The target is a bacterial 8-oxo-dGTP diphosphatase, an enzyme that breaks down an oxidized nucleotide. The site spans several strands and the loops and helices around them, mixing aromatic and aliphatic side chains with many charged ones. The binder is a nanobody of 120 residues.

Target sequence: MNEHPHYLVAAGLIWRTDGQVLISRRLDSSAHAGCWELPGGKVEEGETVSQALVREIQEELAVVIEAGTEFNRVTHDYGSYTVTLVGLHARFIGGEPQALGVAEWRWIDPAEMLTFTFPPANTRLFEAKWNEQPQ

Starting nanobody: DVQLVESGGGLVQAGGSLGLSCAASGTISNYFNMGWYRQAPGKQREMVATSSSEKKHYYADSAKGRFTISRDNAKNTVYLQMNSLKPEDTAVYYCNYIDFDSYDEPEEYWGQGTQVTVSS

Computed backbone of the complex, before any changes:
Amino acid sequence: MNEHPHYLVAAGLIWRTDGQVLISRRLDSSAHAGCWELPGGKVEEGETVSQALVREIQEELAVVIEAGTEFNRVTHDYGSYTVTLVGLHARFIGGEPQALGVAEWRWIDPAEMLTFTFPPANTRLFEAKWNEQPQ
Amino acid sequence: DVQLVESGGGLVQAGGSLGLSCAASGTISNYFNMGWYRQAPGKQREMVATSSSEKKHYYADSAKGRFTISRDNAKNTVYLQMNSLKPEDTAVYYCNYIDFDSYDEPEEYWGQGTQVTVSS
């Protein structure tokens, strides 16, 4: 509405019942080759953030989730546009992850989260309390 | 890589109309935004209109009511219909494309620009 368009992106902290969380590695690009991320993507017109997350996870990983509560959001101004990345807790429901839109996926112990390399916006999500599995 | 080809610029009298188009080619992302920015001599580049989907568009105040952006995802093409043109609309108009498949630090691409000149 102002001078910059503003975009929303959903990112999922997806918990398995054993307390592990799902991360994925981006398809290779020169800017962020080898970086990991919380899986997710852009919120489309007519979707809530939760709906976008569910859709993106199915598309990228063939996994069914139940979206939960927001744990953080971060906004970055790229000059000509602004992006808000919204981090949601989610519960793994089913499916075997497949690398359909990502280079690699991994279930990890949340204690190991910060040993992986993430791009800047993902890293800022972890500045809020994120590591308690919701009920 | 995305390449942008702009067309439709030119010279027009005040009060007239002009249509711009921009076609994206190359490695087209599943999720992308396209839009138009302009830069007049001695001024900063400013947003004119952007399209986040076929149904969601944004306009600068200077463009509202006179300009219409539209988007054809089948052709990966964005259009800007400019009506009631004024001399102050004179600028180089740049096409913009933002690749959102890489949602953290999305990649941005720009066209070479097309000149629009509005004579009084």

Residues are numbered sequentially along each chain, not by an antibody scheme. Every structure and effect on binding here is a computed estimate, presumably a sensible one, and none has been measured. Each variant is built on and compared with the reference, the best design up to that point.

## Position 50

Binder Thr50, in CDR2, rests against target Pro5. What does T50E do there?

It is predicted to diminish binding and is not kept. The variant has no reliable placement on the target, perhaps because a long, charged side chain is a poor partner for a nonpolar proline ring.

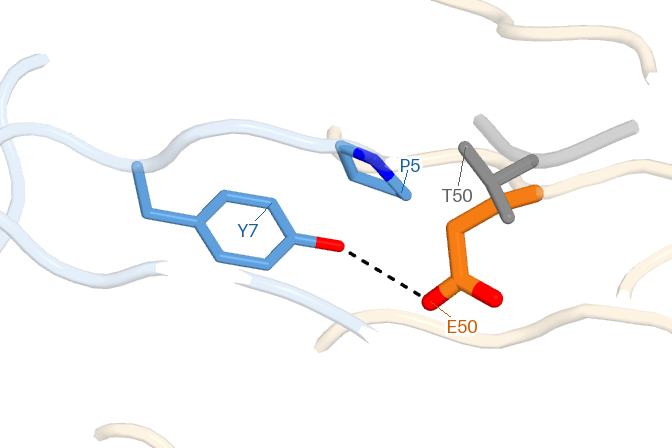
T50E beside target Pro5 and Tyr7, with the old side chain gray, the new one orange and target residues blue. Only one of the repeated predictions is pictured each time, with dashes for its possible hydrogen bonds; the text counts only contacts that most of the models share.

## Position 102

In the binder's CDR3, Ser102 hydrogen-bonds to target Arg26. How does S102G fare?

The change is predicted to be harmful, leaving the binding geometry uncertain, so serine stays. Glycine removes the hydroxyl and loosens the backbone, and either could matter.

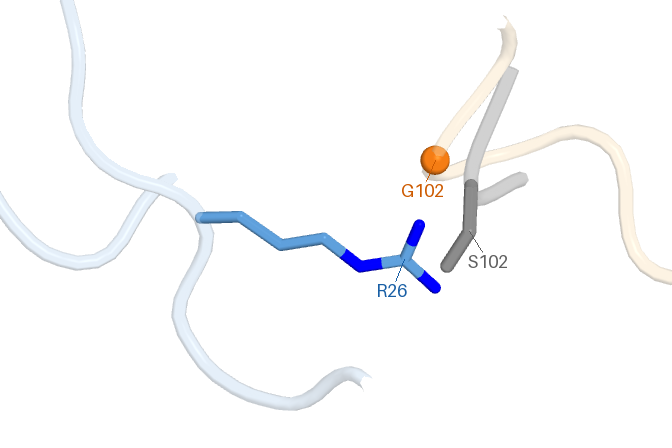
S102G with target Arg26.

## Positions 100 and 106

Binder Phe100 lies against target Tyr7 and Lys42. Binder Pro106 touches target Tyr78 and Tyr81, with a backbone hydrogen bond to the latter. What follows from F100S plus P106E?

Together they are predicted to diminish binding, and both are dropped. No convincing complex emerges. Replacing two rings with polar groups probably costs nonpolar packing, though the blame cannot be divided.

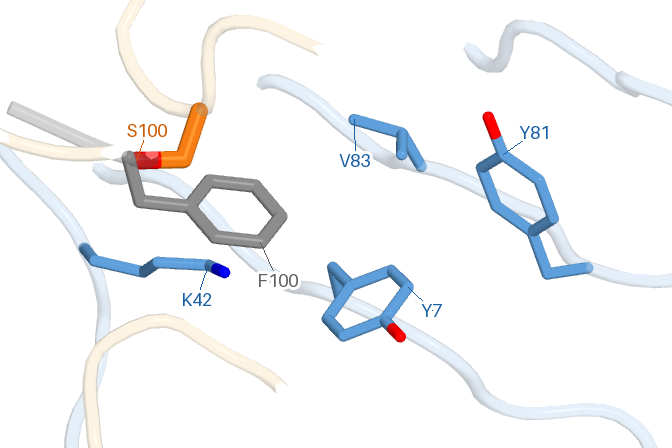
F100S among target Tyr7, Lys42, Tyr81 and Val83.

## Position 103

Binder Tyr103 sits against target Val9, Glu37, Gly40 and Leu85 and hydrogen-bonds to the backbone of Leu38. What happens with Y103L?

Leucine is predicted to be harmful, and tyrosine remains. The new contacts are uncertain, but leucine, though hydrophobic, presumably lacks the reach and the hydroxyl that suit this pocket.

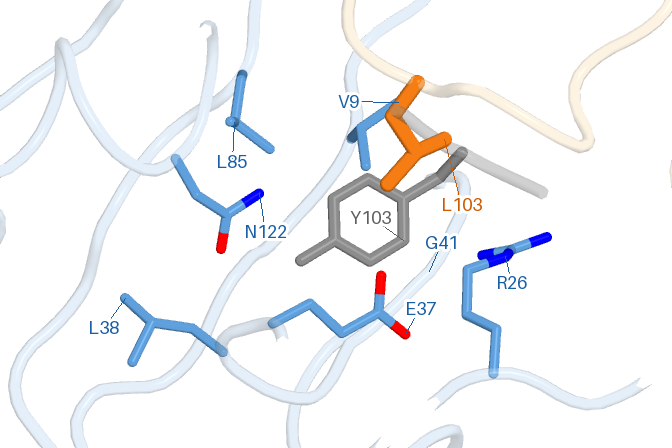
Y103L amid target Val9, Glu37, Leu38 and Leu85.

## Positions 52 and 55

Binder Ser52 only grazes target Lys42, as binder Lys55 does target Glu45. How do S52E and K55G act together?

They are predicted to be harmless, leaving binding about the same, and are not adopted. Glu52 forms a salt bridge with target Lys42 and touches Tyr7, while Gly55 makes no lasting contact. The hydrogen bond to target Arg26 passes from binder Ser102 to the backbone of Asp101. Binder Glu54 also comes near target Glu44, a repulsion that may offset the new bridge.

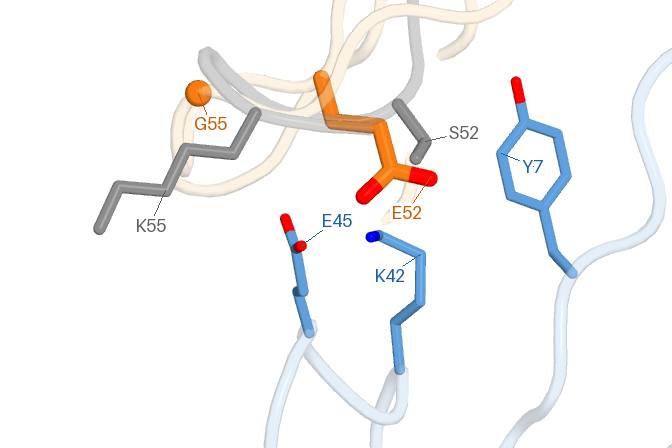
S52E and K55G with target Tyr7, Lys42 and Glu45.

## Arginine at 103

The pocket around binder Tyr103 includes the target's acidic Glu37 as well as Val9 and Leu85. What does Y103R bring?

Binding is predicted to diminish, and the variant, which cannot be placed with confidence, is set aside. Taken with leucine, this suggests that neither charge nor hydrophobicity alone replaces a ring carrying a hydroxyl.

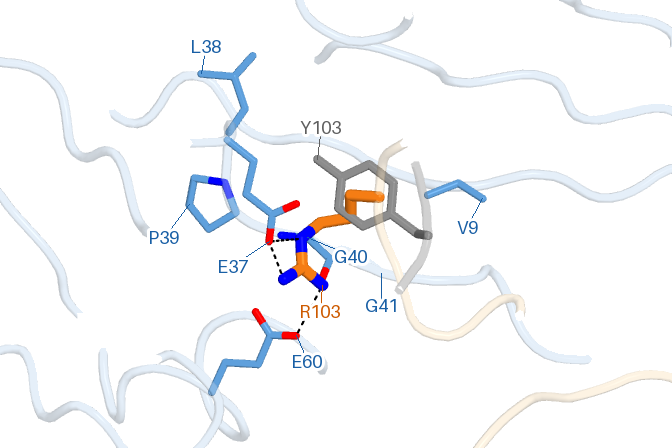
Y103R near target Val9, Glu37, Gly40 and Glu60.

## Lysine at 102

Return to binder Ser102 and its hydrogen bond with target Arg26. What about S102K?

Lysine is predicted to be harmful and is discarded. No clear arrangement emerges, but it may crowd or repel the arginine. A preference for a small polar side chain would fit both this result and glycine's.

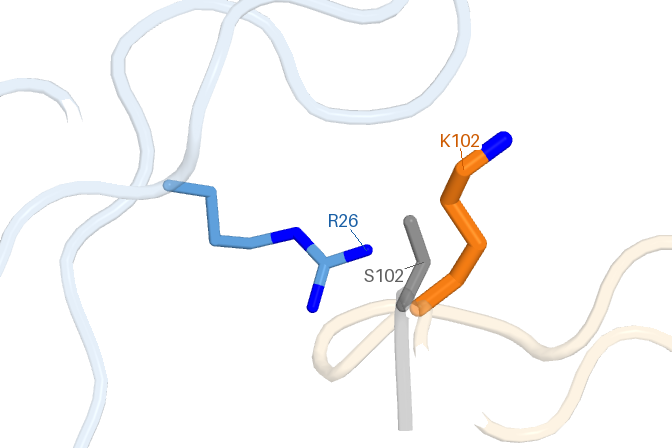
S102K beside target Arg26.

## Positions 56 and 105

Binder Lys56 touches target Glu45 and hydrogen-bonds to it through the backbone. Binder Glu105 lies against target His32, Tyr78 and Pro120, hydrogen-bonding to His32 and, by its backbone, to Tyr78. Where do K56Y and E105I lead?

The pair is predicted to diminish binding, so the reference stands. The complex is too uncertain to read. Lost polar contacts are a plausible cause, but either change could be responsible.

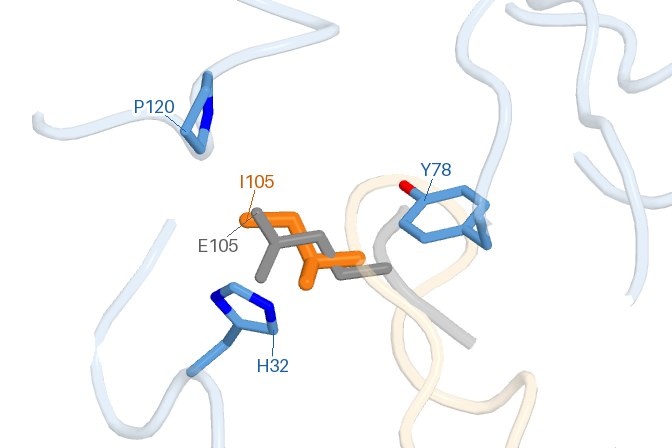
E105I with target His32, Tyr78 and Pro120.

## Proline at 105

What if binder Glu105, with those same contacts to target His32, Tyr78 and Pro120, changes alone through E105P?

This is predicted to boost binding greatly, and the variant becomes the reference. Pro105 rests on target His32 and Tyr78, and binder Phe100 now reaches target Val9. The gain comes despite losing the hydrogen bonds of Glu105, along with those from binder Asn33 to target Tyr7 and binder Pro106 to target Tyr81. Two consecutive prolines may hold CDR3 in a shape that fits the site.

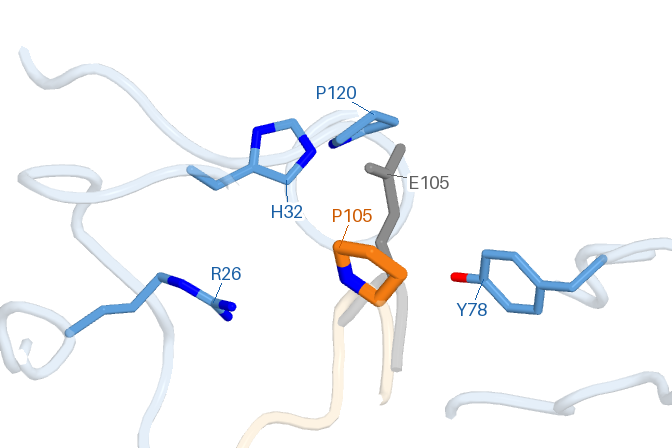
E105P among target Arg26, His32, Tyr78 and Pro120.

## Position 31

In the new reference, Tyr31 of the binder's CDR1 leans on target Glu44. What comes of Y31R?

Predicted binding is essentially unchanged, and tyrosine is retained. Arg31 still touches Glu44 and forms salt bridges with target Glu44, Glu56 and Glu59, but it also approaches target Arg55. That repulsion, plus the cost of stripping water from charges, may cancel the benefit.

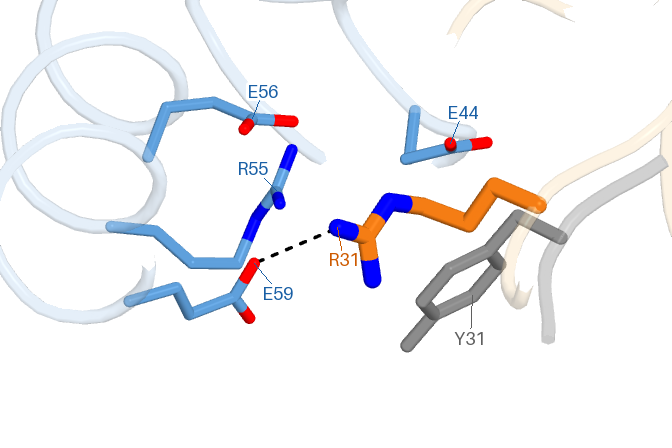
Y31R with target Glu44, Arg55, Glu56 and Glu59.

## Position 33

Binder Asn33 touches target Tyr7 and hydrogen-bonds to Lys42. How does N33D compare?

It is predicted to be harmful and is not carried forward. Asp33 gains a salt bridge with Lys42 and a hydrogen bond to Tyr7, and binder Tyr58 bonds to target Glu45. However, binder Tyr31, Thr50 and Ser53 lose their contacts with target Glu44, Pro5 and Glu45, respectively. The local gain seems to come at the expense of the surrounding fit.

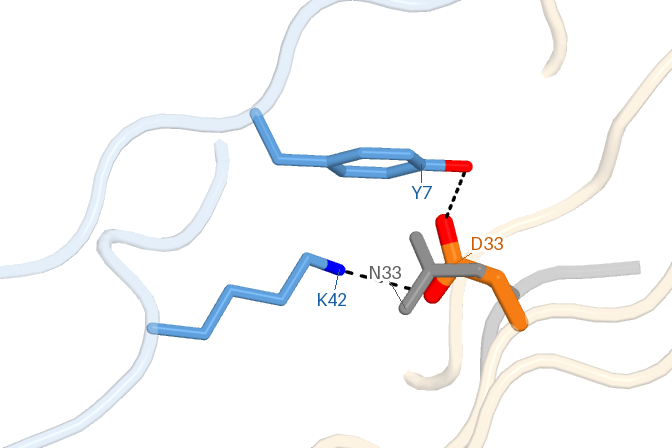
N33D beside target Tyr7 and Lys42.

## Leucine at 55

Binder Lys55 just brushes target Glu45. What is the effect of K55L?

Leucine is predicted to diminish binding, so the reference holds. Leu55 finds no steady partner. Binder Asn33 regains its bond to target Tyr7, but binder Glu54 presses against the like-charged target Glu44, and binder Tyr31, Ser53 and Phe100 lose contact with target Glu44, Glu45 and Val9, respectively. The effect is probably indirect, through a shift in CDR2.

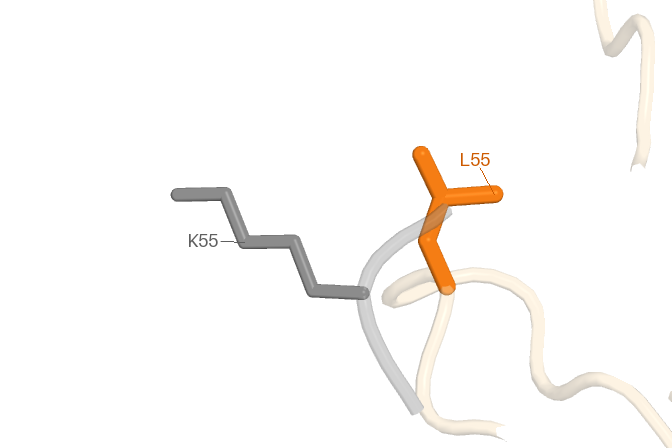
K55L, with no target residue close enough to be drawn.

## Aspartate at 106

Binder Pro106 nestles against target Tyr78 and Tyr81. How does P106D turn out?

It is predicted to be very harmful, with no dependable complex, and proline stays. Aspartate likely frees the backbone while putting a charge against aromatic rings, a reading that also fits the earlier variant containing P106E.

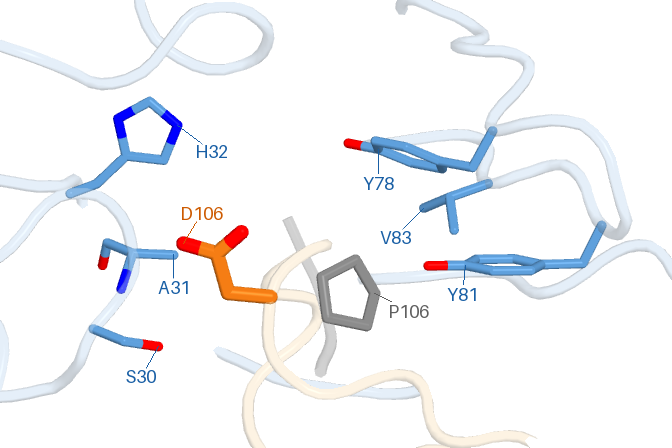
P106D near target His32, Tyr78, Tyr81 and Val83.

## Serine at 105

Next door, binder Pro105 contacts target His32 and Tyr78. What does P105S do?

Predicted binding diminishes sharply, and the change is rejected. The nanobody's placement becomes uncertain. Simply being rid of glutamate therefore seems insufficient, and proline's ring and rigidity are the likelier source of its advantage.

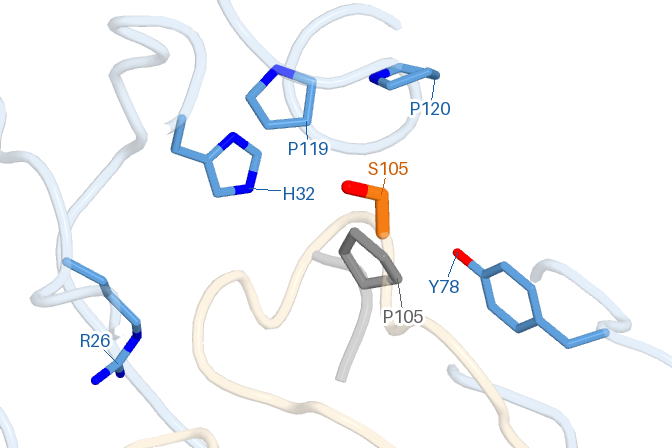
P105S with target His32, Tyr78, Pro119 and Pro120.

## Positions 55 and 58

Binder Lys55 skims target Glu45, while binder Tyr58 has no stable contact. What do K55R and Y58Q do together?

They are predicted to be helpful, and this variant becomes the reference. Binder Arg55 still only skims Glu45, Gln58 lightly touches target His4 and Pro5, and binder Phe100 gains packing against target Val83. A subtle repositioning is possible, but these contacts do not clearly explain the gain, and neither change can be credited alone.

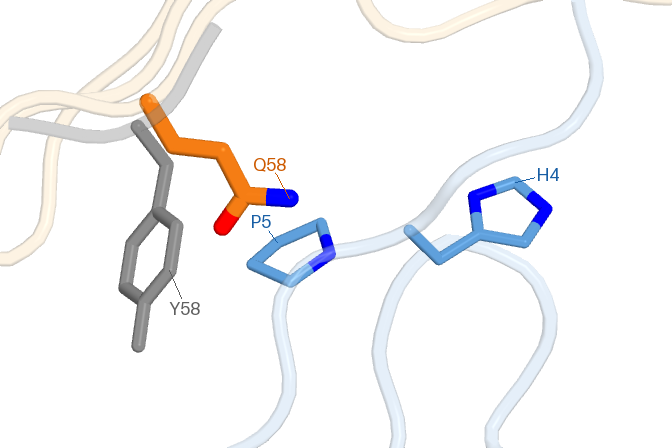
Y58Q beside target His4 and Pro5.

## What this target wants

The best design overall carries K55R, Y58Q and E105P and is predicted to bind far better than the starting nanobody.

Its sequence is: DVQLVESGGGLVQAGGSLGLSCAASGTISNYFNMGWYRQAPGKQREMVATSSSERKHQYADSAKGRFTISRDNAKNTVYLQMNSLKPEDTAVYYCNYIDFDSYDPPEEYWGQGTQVTVSS

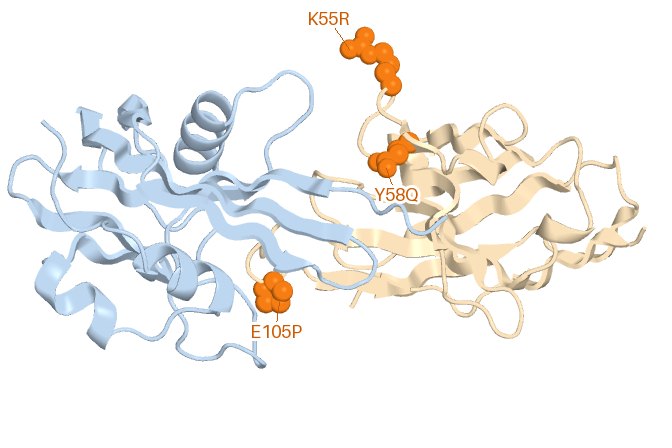
The whole final complex, with the target pale blue, the binder pale orange and the side chains of K55R, Y58Q and E105P as orange spheres.

The predictions favor an interface carried by CDR3. The strongest preference is for proline at binder positions 105 and 106, against target His32, Tyr78 and Tyr81. They also favor tyrosine at 103, reaching the backbone of target Leu38, and a small polar serine at 102 beside target Arg26. Binder Phe100 covers target Tyr7, Val9, Lys42 and Val83, so an aromatic ring looks worth keeping there, although it is never changed alone.

At the edges, the predictions favor binder Asn33 and Thr50 over the acidic replacements tried, and Arg55 with Gln58 as a pair. They argue against loosening CDR3, trading away its rings, or putting leucine at 55. Added salt bridges bring no predicted gain in these variants, which suggests that loop shape and close packing matter more here than extra charge pairs.